Researcher: The target is a Tox-URI2 domain-containing protein from Bacillales. The site of interest is a helical stretch together with a loop near the C-terminus, and the binder is a nanobody, numbered sequentially along its chain.

The target sequence is: MNHGYEIYTKSGGKKNVVKVGISAGRLNKNGSSRRANKQVRKWNKQAGYEKYKSRVVQKKLKGRSKALRWEQGHVNRVYLKKAKLNKHRRPTPQKWRWY

The starting nanobody is: QVQLQESGGGLVQAGGSLRLSCAASGNLDDFIVAGWYRQAPGKERELVAGILTGGNTGYADSVKGRFTISRDNAKNTVYLQMNSLKPEDTAVYYCAVSYTLLGVRPSDMDYWGQGTQVTVSS

The predicted pose of the binder on its target:
Amino acid sequence: MNHGYEIYTKSGGKKNVVKVGISAGRLNKNGSSRRANKQVRKWNKQAGYEKYKSRVVQKKLKGRSKALRWEQGHVNRVYLKKAKLNKHRRPTPQKWRWY
Amino acid sequence: QVQLQESGGGLVQAGGSLRLSCAASGNLDDFIVAGWYRQAPGKERELVAGILTGGNTGYADSVKGRFTISRDNAKNTVYLQMNSLKPEDTAVYYCAVSYTLLGVRPSDMDYWGQGTQVTVSS
């Protein structure tokens, strides 16, 4: 069972998604992602302040294939909403083609 | 899982207007692409109009300036306003959504509605 998460920043009240991820790991009792929280702690230590936050966006992704499909879809979705994805490596947003 | 139901089709004279609705039983907030497609007898299903989750829209050349796609997040509904209708617009109209792929080919869509007939008389 997998979950999908975002890591994001807020500046001046404006949210920016910096990374999308998936994990097969268990959620914490408060519903947060252990994997996302580990990355956020690392990046906040490097930044020297509480710059990054995470949230679980999708639960109950059965199997690796469904999780990977969700990940690509969510990357596309936040990219179309102008997320910078500036800490995200893979998968890359698909290019929009009308035809 | 999402179920889509089209409504608003019917018989209309050339030059007339119709507004199609596509009501979703699930949450549309997370779609990548929502679109309207049509299929005339003996023809392949073709894209009419699409809307991306970011709000960008696109139209087939044959309907540009006459048709408008829109969405209402509160009603979980996608609309197609069809103005200046022509006999060539006669078809079954389908709505579809994708939650994964950024494309508008019928094969890119995850869910389809049942279709609604639009008939434009001369």

Modeller: The structures and outcomes here all come from computation, so they are plausible predictions that no measurement has confirmed.

Researcher: Call the best design so far the template. What does D30A+G58H+D110S do to the starting nanobody?

Modeller: It is predicted to be damaging. It removes negative charges from CDR1 and CDR3 and adds a ring to CDR2. Neither the start nor this mutant can be placed reliably on the target, so there are no contacts to explain the result.

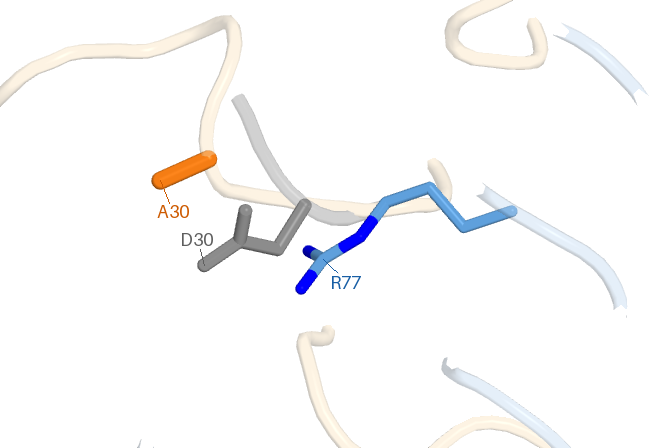
D30A near target Arg77, with the old side chain gray, the new one orange and target residues blue, as in all the close-ups. Throughout, dashed lines are the polar contacts of just the one model drawn; the text follows the consensus of the predictions, so the two can differ.

Researcher: What about T53I, in CDR2?

Modeller: Predicted affinity increases, and this mutant becomes the template. The nanobody now takes up a defined position, with Ile53 against target Arg77, Leu80 and Lys81. Arginine and lysine have long hydrocarbon stems beneath their charged tips, so together with leucine they probably offer a patch better suited to isoleucine than to polar threonine.

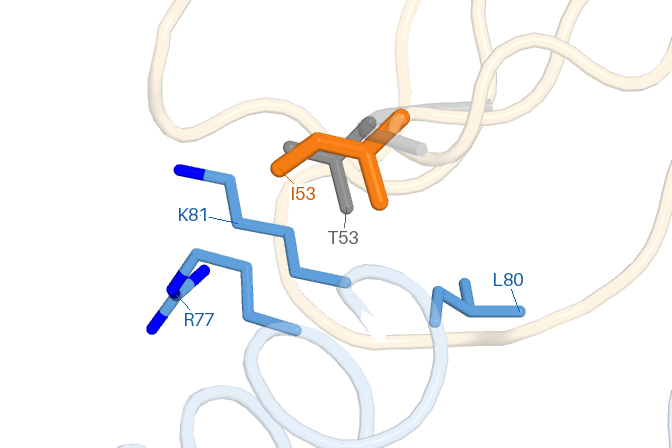
T53I with target Arg77, Leu80 and Lys81.

Researcher: And I32A, in CDR1?

Modeller: Predicted affinity decreases. The template's Ile32 rests on target Gly73, Asn76 and Arg77, whereas the mutant has no dependable placement. Alanine may give up that packing without offering anything in return.

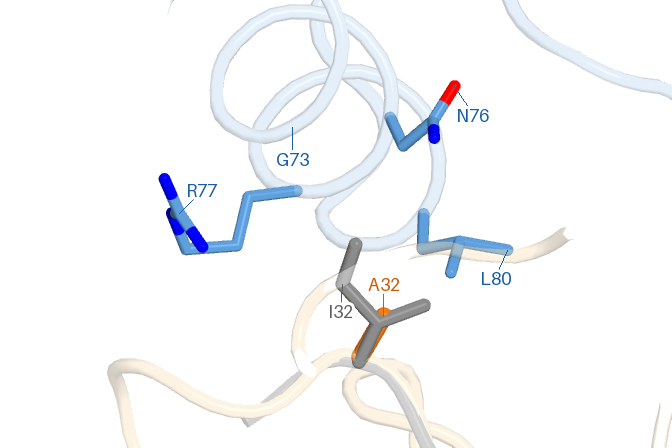
I32A laid onto the template's pose, with target Gly73, Asn76, Arg77 and Leu80.

Researcher: How does G58Y+L102Y+R105V fare?

Modeller: The combination is predicted to be damaging, and the binding position becomes uncertain. In the template, CDR3's Leu102 lies against target Gln94, Lys95 and Trp96, its backbone hydrogen-bonded to Gln94. Binder Gly58 grazes target Trp98, while binder Arg105 has no lasting contact. Either tyrosine might crowd the target loop, but the edits cannot be separated.

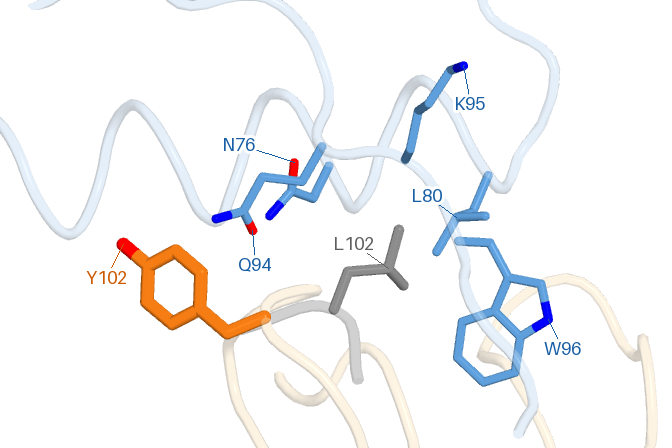
L102Y laid onto the template's pose, with target Asn76, Leu80, Gln94, Lys95 and Trp96.

Researcher: What happens with D29L, in CDR1?

Modeller: Predicted affinity decreases. Asp29 makes no persistent contact with the target in this template, yet the leucine mutant lacks a clear binding position. The contacts do not explain this.

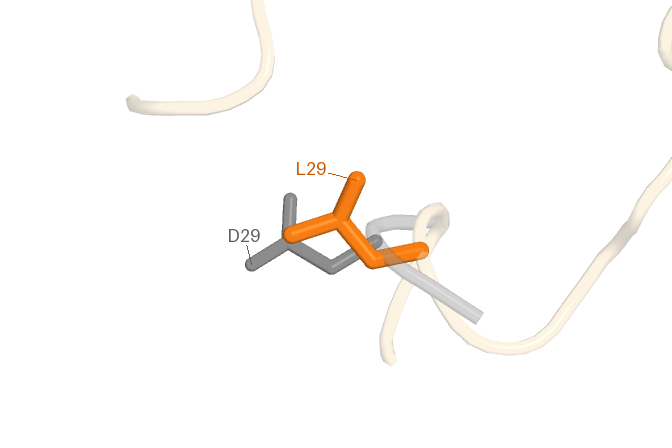
D29L laid onto the template's pose, with no target residue close enough to be drawn.

Researcher: What of G54D+Y99P+T100L?

Modeller: This is predicted to be advantageous, and all three edits join T53I in the template. In CDR2, position 54 only brushes target Leu80 before and after. In CDR3, Tyr99's backbone hydrogen bond to target Arg77 goes, and Pro99 finds no stable partner. Thr100 touched target Arg69 and made a backbone hydrogen bond to Asn76, whereas Leu100 lies against Arg69 and Trp70, whose ring is a natural partner for leucine.

The nanobody also shifts. Its Thr57 backbone now bonds to target Trp98, and its Leu101 meets target Asn76 through packing and a backbone hydrogen bond. In exchange, binder Asp30 loses its backbone bond to target Arg77, Ile32 its packing with target Gly73, and Ile53 its packing with Arg77. No single edit can take the credit.

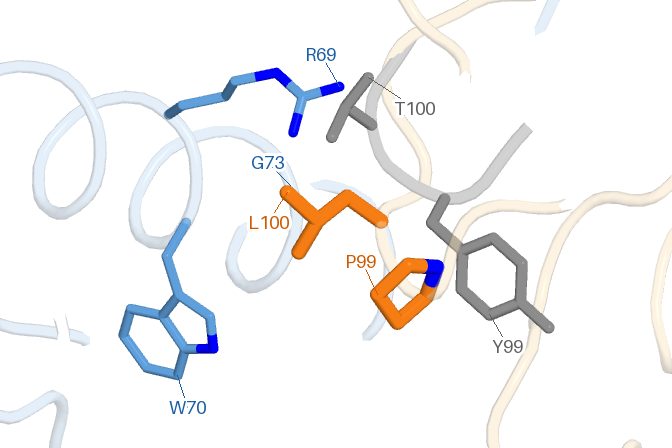
T100L and Y99P with target Arg69, Trp70 and Gly73.

Researcher: What does G103W do in CDR3?

Modeller: It is predicted to be strongly damaging. Gly103 just skims target Trp96, and with tryptophan there the complex is no longer well defined. There may be no room for the ring, or CDR3 may need a backbone shape that glycine adopts most easily.

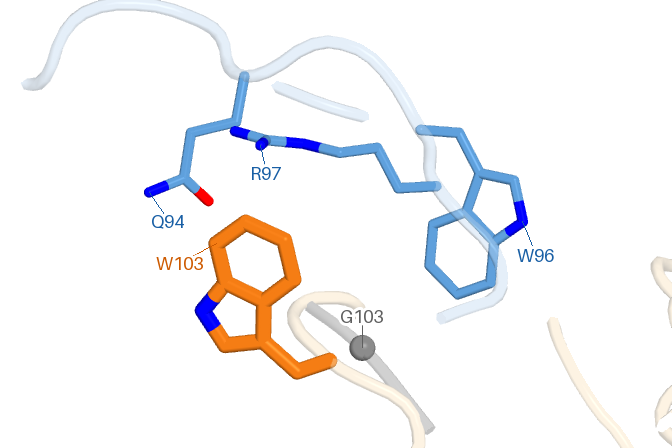
G103W laid onto the template's pose, with target Gln94, Trp96 and Arg97.

Researcher: And L52V+L102D+M109R?

Modeller: Predicted affinity decreases sharply, with no reliable placement. In the template, CDR2's Leu52 sits against target Trp96 and Trp98, while CDR3's Leu102 now lies along target Arg69, Gln72 and Gly73. Binder Met109 has no regular contact. Valine shortens one packing side chain, and aspartate replaces another with a charge that is costly to bury, even near arginine. Either could hurt, and M109R may contribute too.

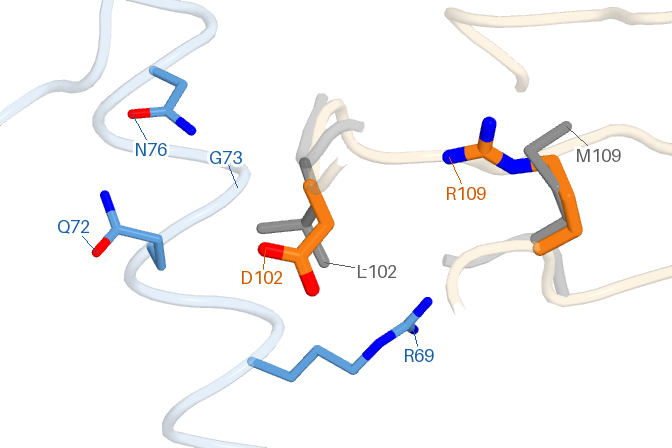
L102D and M109R laid onto the template's pose, with target Arg69, Gln72, Gly73 and Asn76.

Researcher: How does L100Y compare with the template?

Modeller: It is predicted to be tolerated, with no clear gain, so Leu100 stays. Tyrosine covers target Arg69 and Trp70 as leucine does, and binder Leu101 picks up packing with target Arg77. An aromatic ring apparently serves this surface about as well as a branched hydrocarbon.

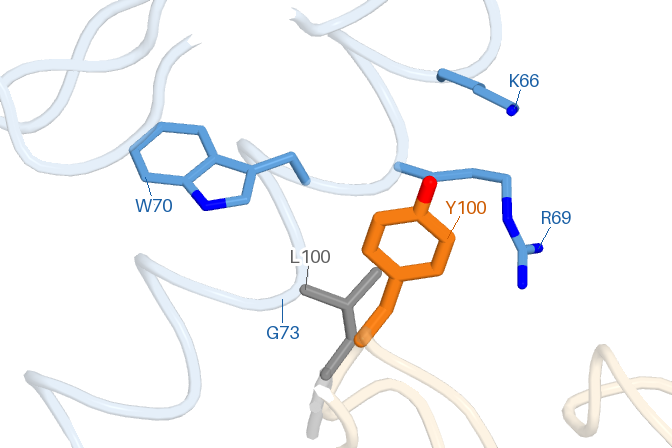
L100Y with target Lys66, Arg69, Trp70 and Gly73.

Researcher: What about G50V, in CDR2?

Modeller: Predicted affinity decreases greatly. Gly50 makes only glancing contact with target Trp98, and the valine mutant cannot be positioned with confidence. Having no side chain here probably leaves room for the target's ring.

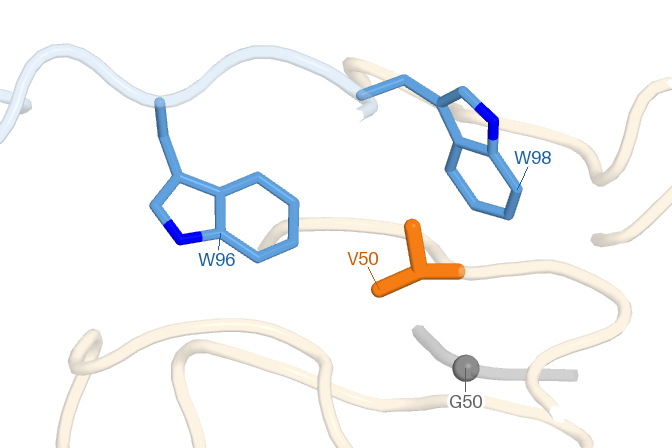
G50V with target Trp96 and Trp98.

Researcher: And L100T, which restores the starting residue?

Modeller: That is predicted to be severely damaging. Leu100 covers target Arg69 and Trp70, while the threonine mutant has no settled position. Since leucine and tyrosine both suit the spot, threonine likely offers too little nonpolar reach. This isolates Leu100 as important in this template, without telling us what Asp54 or Pro99 adds.

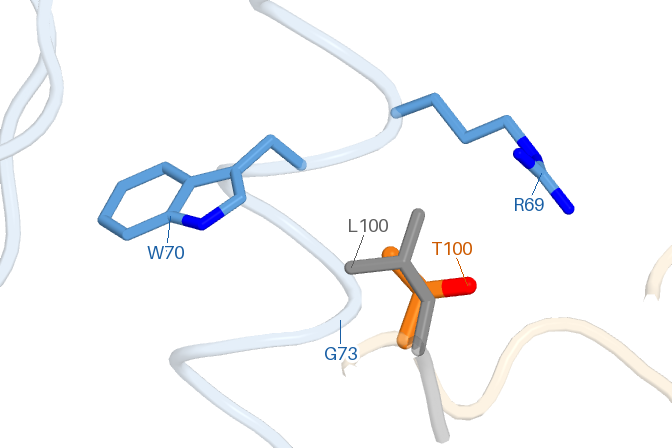
L100T with target Arg69, Trp70 and Gly73.

Researcher: What does G103M give?

Modeller: A large decrease in predicted affinity. Where Gly103 lightly touches target Trp96, methionine leaves no trustworthy arrangement. A flexible side chain fares like rigid tryptophan, suggesting that glycine's small size or backbone freedom is what matters.

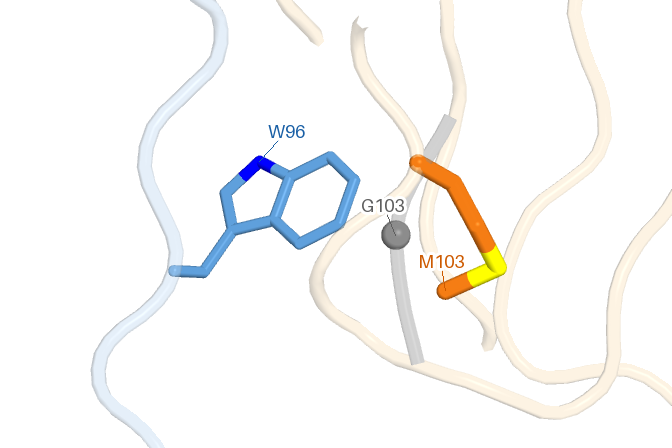
G103M with target Trp96.

Researcher: How about G50Y+G58Y+L101Q?

Modeller: It is predicted to be highly damaging, and the nanobody's position becomes unclear. Both binder glycines border target Trp98. Binder Leu101 nestles among target Asn76, Leu80 and Trp96, with a backbone hydrogen bond to Asn76. Polar glutamine may suit that largely nonpolar spot poorly, or the tyrosines may obstruct Trp98, as G50V suggests for position 50.

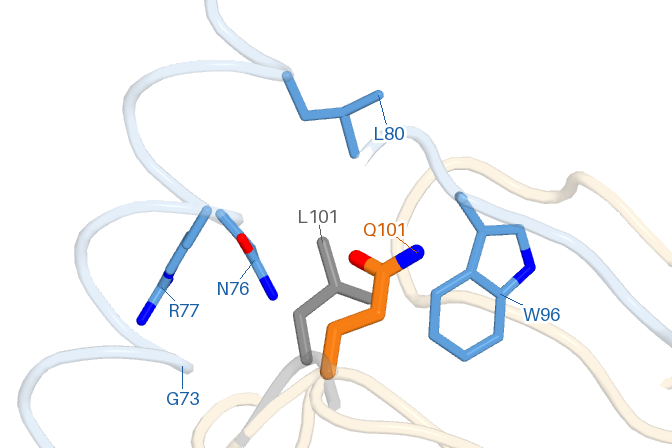
L101Q laid onto the template's pose, with target Gly73, Asn76, Arg77, Leu80 and Trp96.

Researcher: What happens with L101Y?

Modeller: Predicted affinity is essentially unchanged, and the template keeps leucine. Tyr101 retains the contacts with target Asn76, Leu80 and Trp96, reaches Lys95, and hydrogen-bonds to the backbones of Lys95 and Arg97. The nanobody shifts, so its Asp30 gains a salt bridge and a backbone bond to target Arg77, and its Ile32 meets target Lys81. However, binder Val33 leaves target Trp96, and target Trp98 loses its packing with binder Leu52 and its hydrogen bond with binder Asn56. The gains and losses appear to cancel.

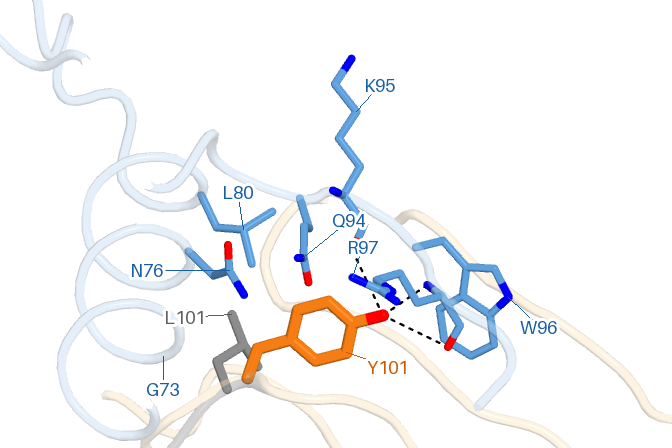
L101Y with target Gly73, Asn76, Leu80, Gln94, Lys95, Trp96 and Arg97.

Researcher: And I32G, in CDR1?

Modeller: It is predicted to be strongly advantageous and is carried into the template. Ile32 leaned on target Arg77, which Gly32 hardly reaches. But the backbones of binder Asp29 and Asp30 now hydrogen-bond to that arginine, and binder Leu52 gains packing with target Leu80. Glycine probably lets CDR1 bend to present its backbone to Arg77. Alanine lacks that freedom, which could explain why I32A differs, although that edit belongs to an earlier template with a different pose.

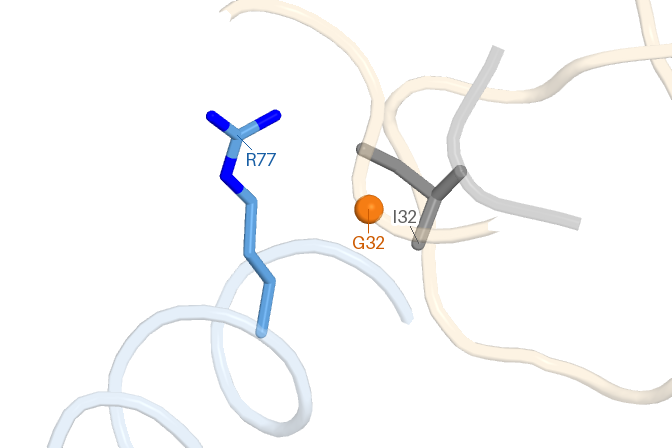
I32G with target Arg77.

Researcher: What does F31Y+G58L+D108E do?

Modeller: Predicted affinity decreases steeply, so the template stands. Binder position 31 stays at the fringe of target Arg77. Leu58 packs against target Trp98 and Tyr99, where glycine only grazed Trp98, but Glu108 lacks Asp108's backbone hydrogen bond to target Arg69. The backbone bonds from binder Asp29 and Asp30 to Arg77 also disappear, as does Leu100's contact with target Trp70. The new packing seems outweighed by these losses, though which edit causes them is unresolved.

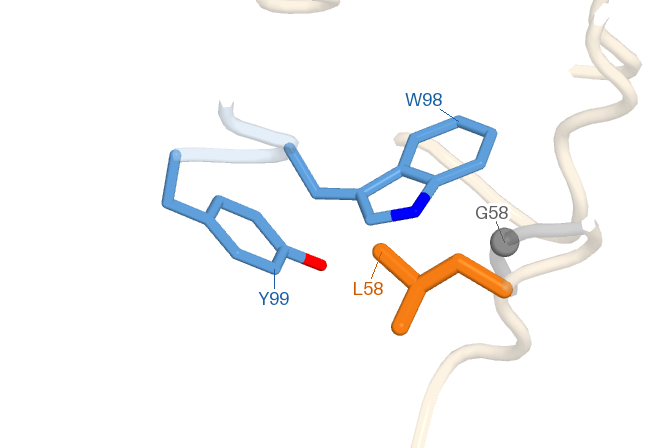
G58L with target Trp98 and Tyr99.

Researcher: Which design is best overall?

Modeller: The one carrying I32G+T53I+G54D+Y99P+T100L. Its predicted affinity is far above that of the start, and its interface is modelled with confidence.

Its sequence is: QVQLQESGGGLVQAGGSLRLSCAASGNLDDFGVAGWYRQAPGKERELVAGILIDGNTGYADSVKGRFTISRDNAKNTVYLQMNSLKPEDTAVYYCAVSPLLLGVRPSDMDYWGQGTQVTVSS

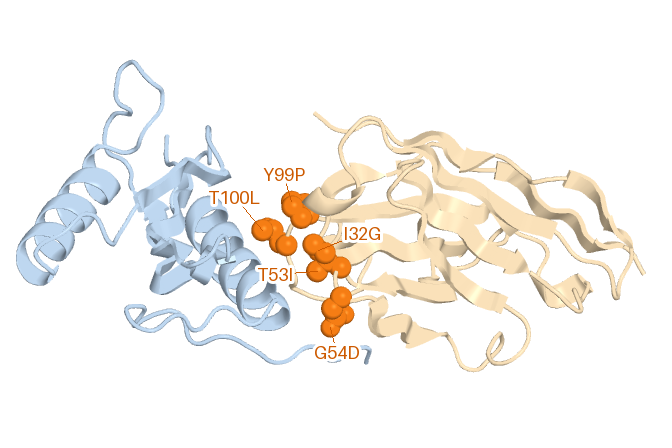
The whole final complex, with the target pale blue, the binder pale orange and the side chains that differ from the start as orange spheres.

Researcher: So what does this target want from a binder?

Modeller: The predictions favor a nonpolar CDR3 laid along the target helix. Binder Leu100 covers target Arg69, Trp70, Gly73 and His74, and binder Leu102 lies on Arg69, Gln72 and Gly73. Between them, Leu101 spans target Asn76, Arg77, Leu80 and Trp96, while its backbone bonds to Gly73 and Asn76. Positions 100 and 101 accept leucine or tyrosine. Target Arg69 is also held by binder Asp108's backbone and a salt bridge from binder Asp110.

Around that core, binder Val33, Leu52 and Val104 give the target's loop tryptophans a nonpolar surface, and binder Asn56 and Thr57 hydrogen-bond to target Trp98. Isoleucine is favored over threonine at 53, where it ends up against target Lys81, with binder Asp54 on target Leu80. Target Arg77 is met by the backbones of binder Asp29, Asp30 and Pro99, apparently helped by glycine at 32.

The predictions argue against threonine at 100, leucine at 29 and added bulk at Gly50 or Gly103. Larger residues at 58 and polar replacements such as Gln101 or Asp102 also look unfavorable, though that evidence comes only from combined edits. Overall, they favor sizeable nonpolar side chains where the binder packs, and glycine where it seems to need room or a bend.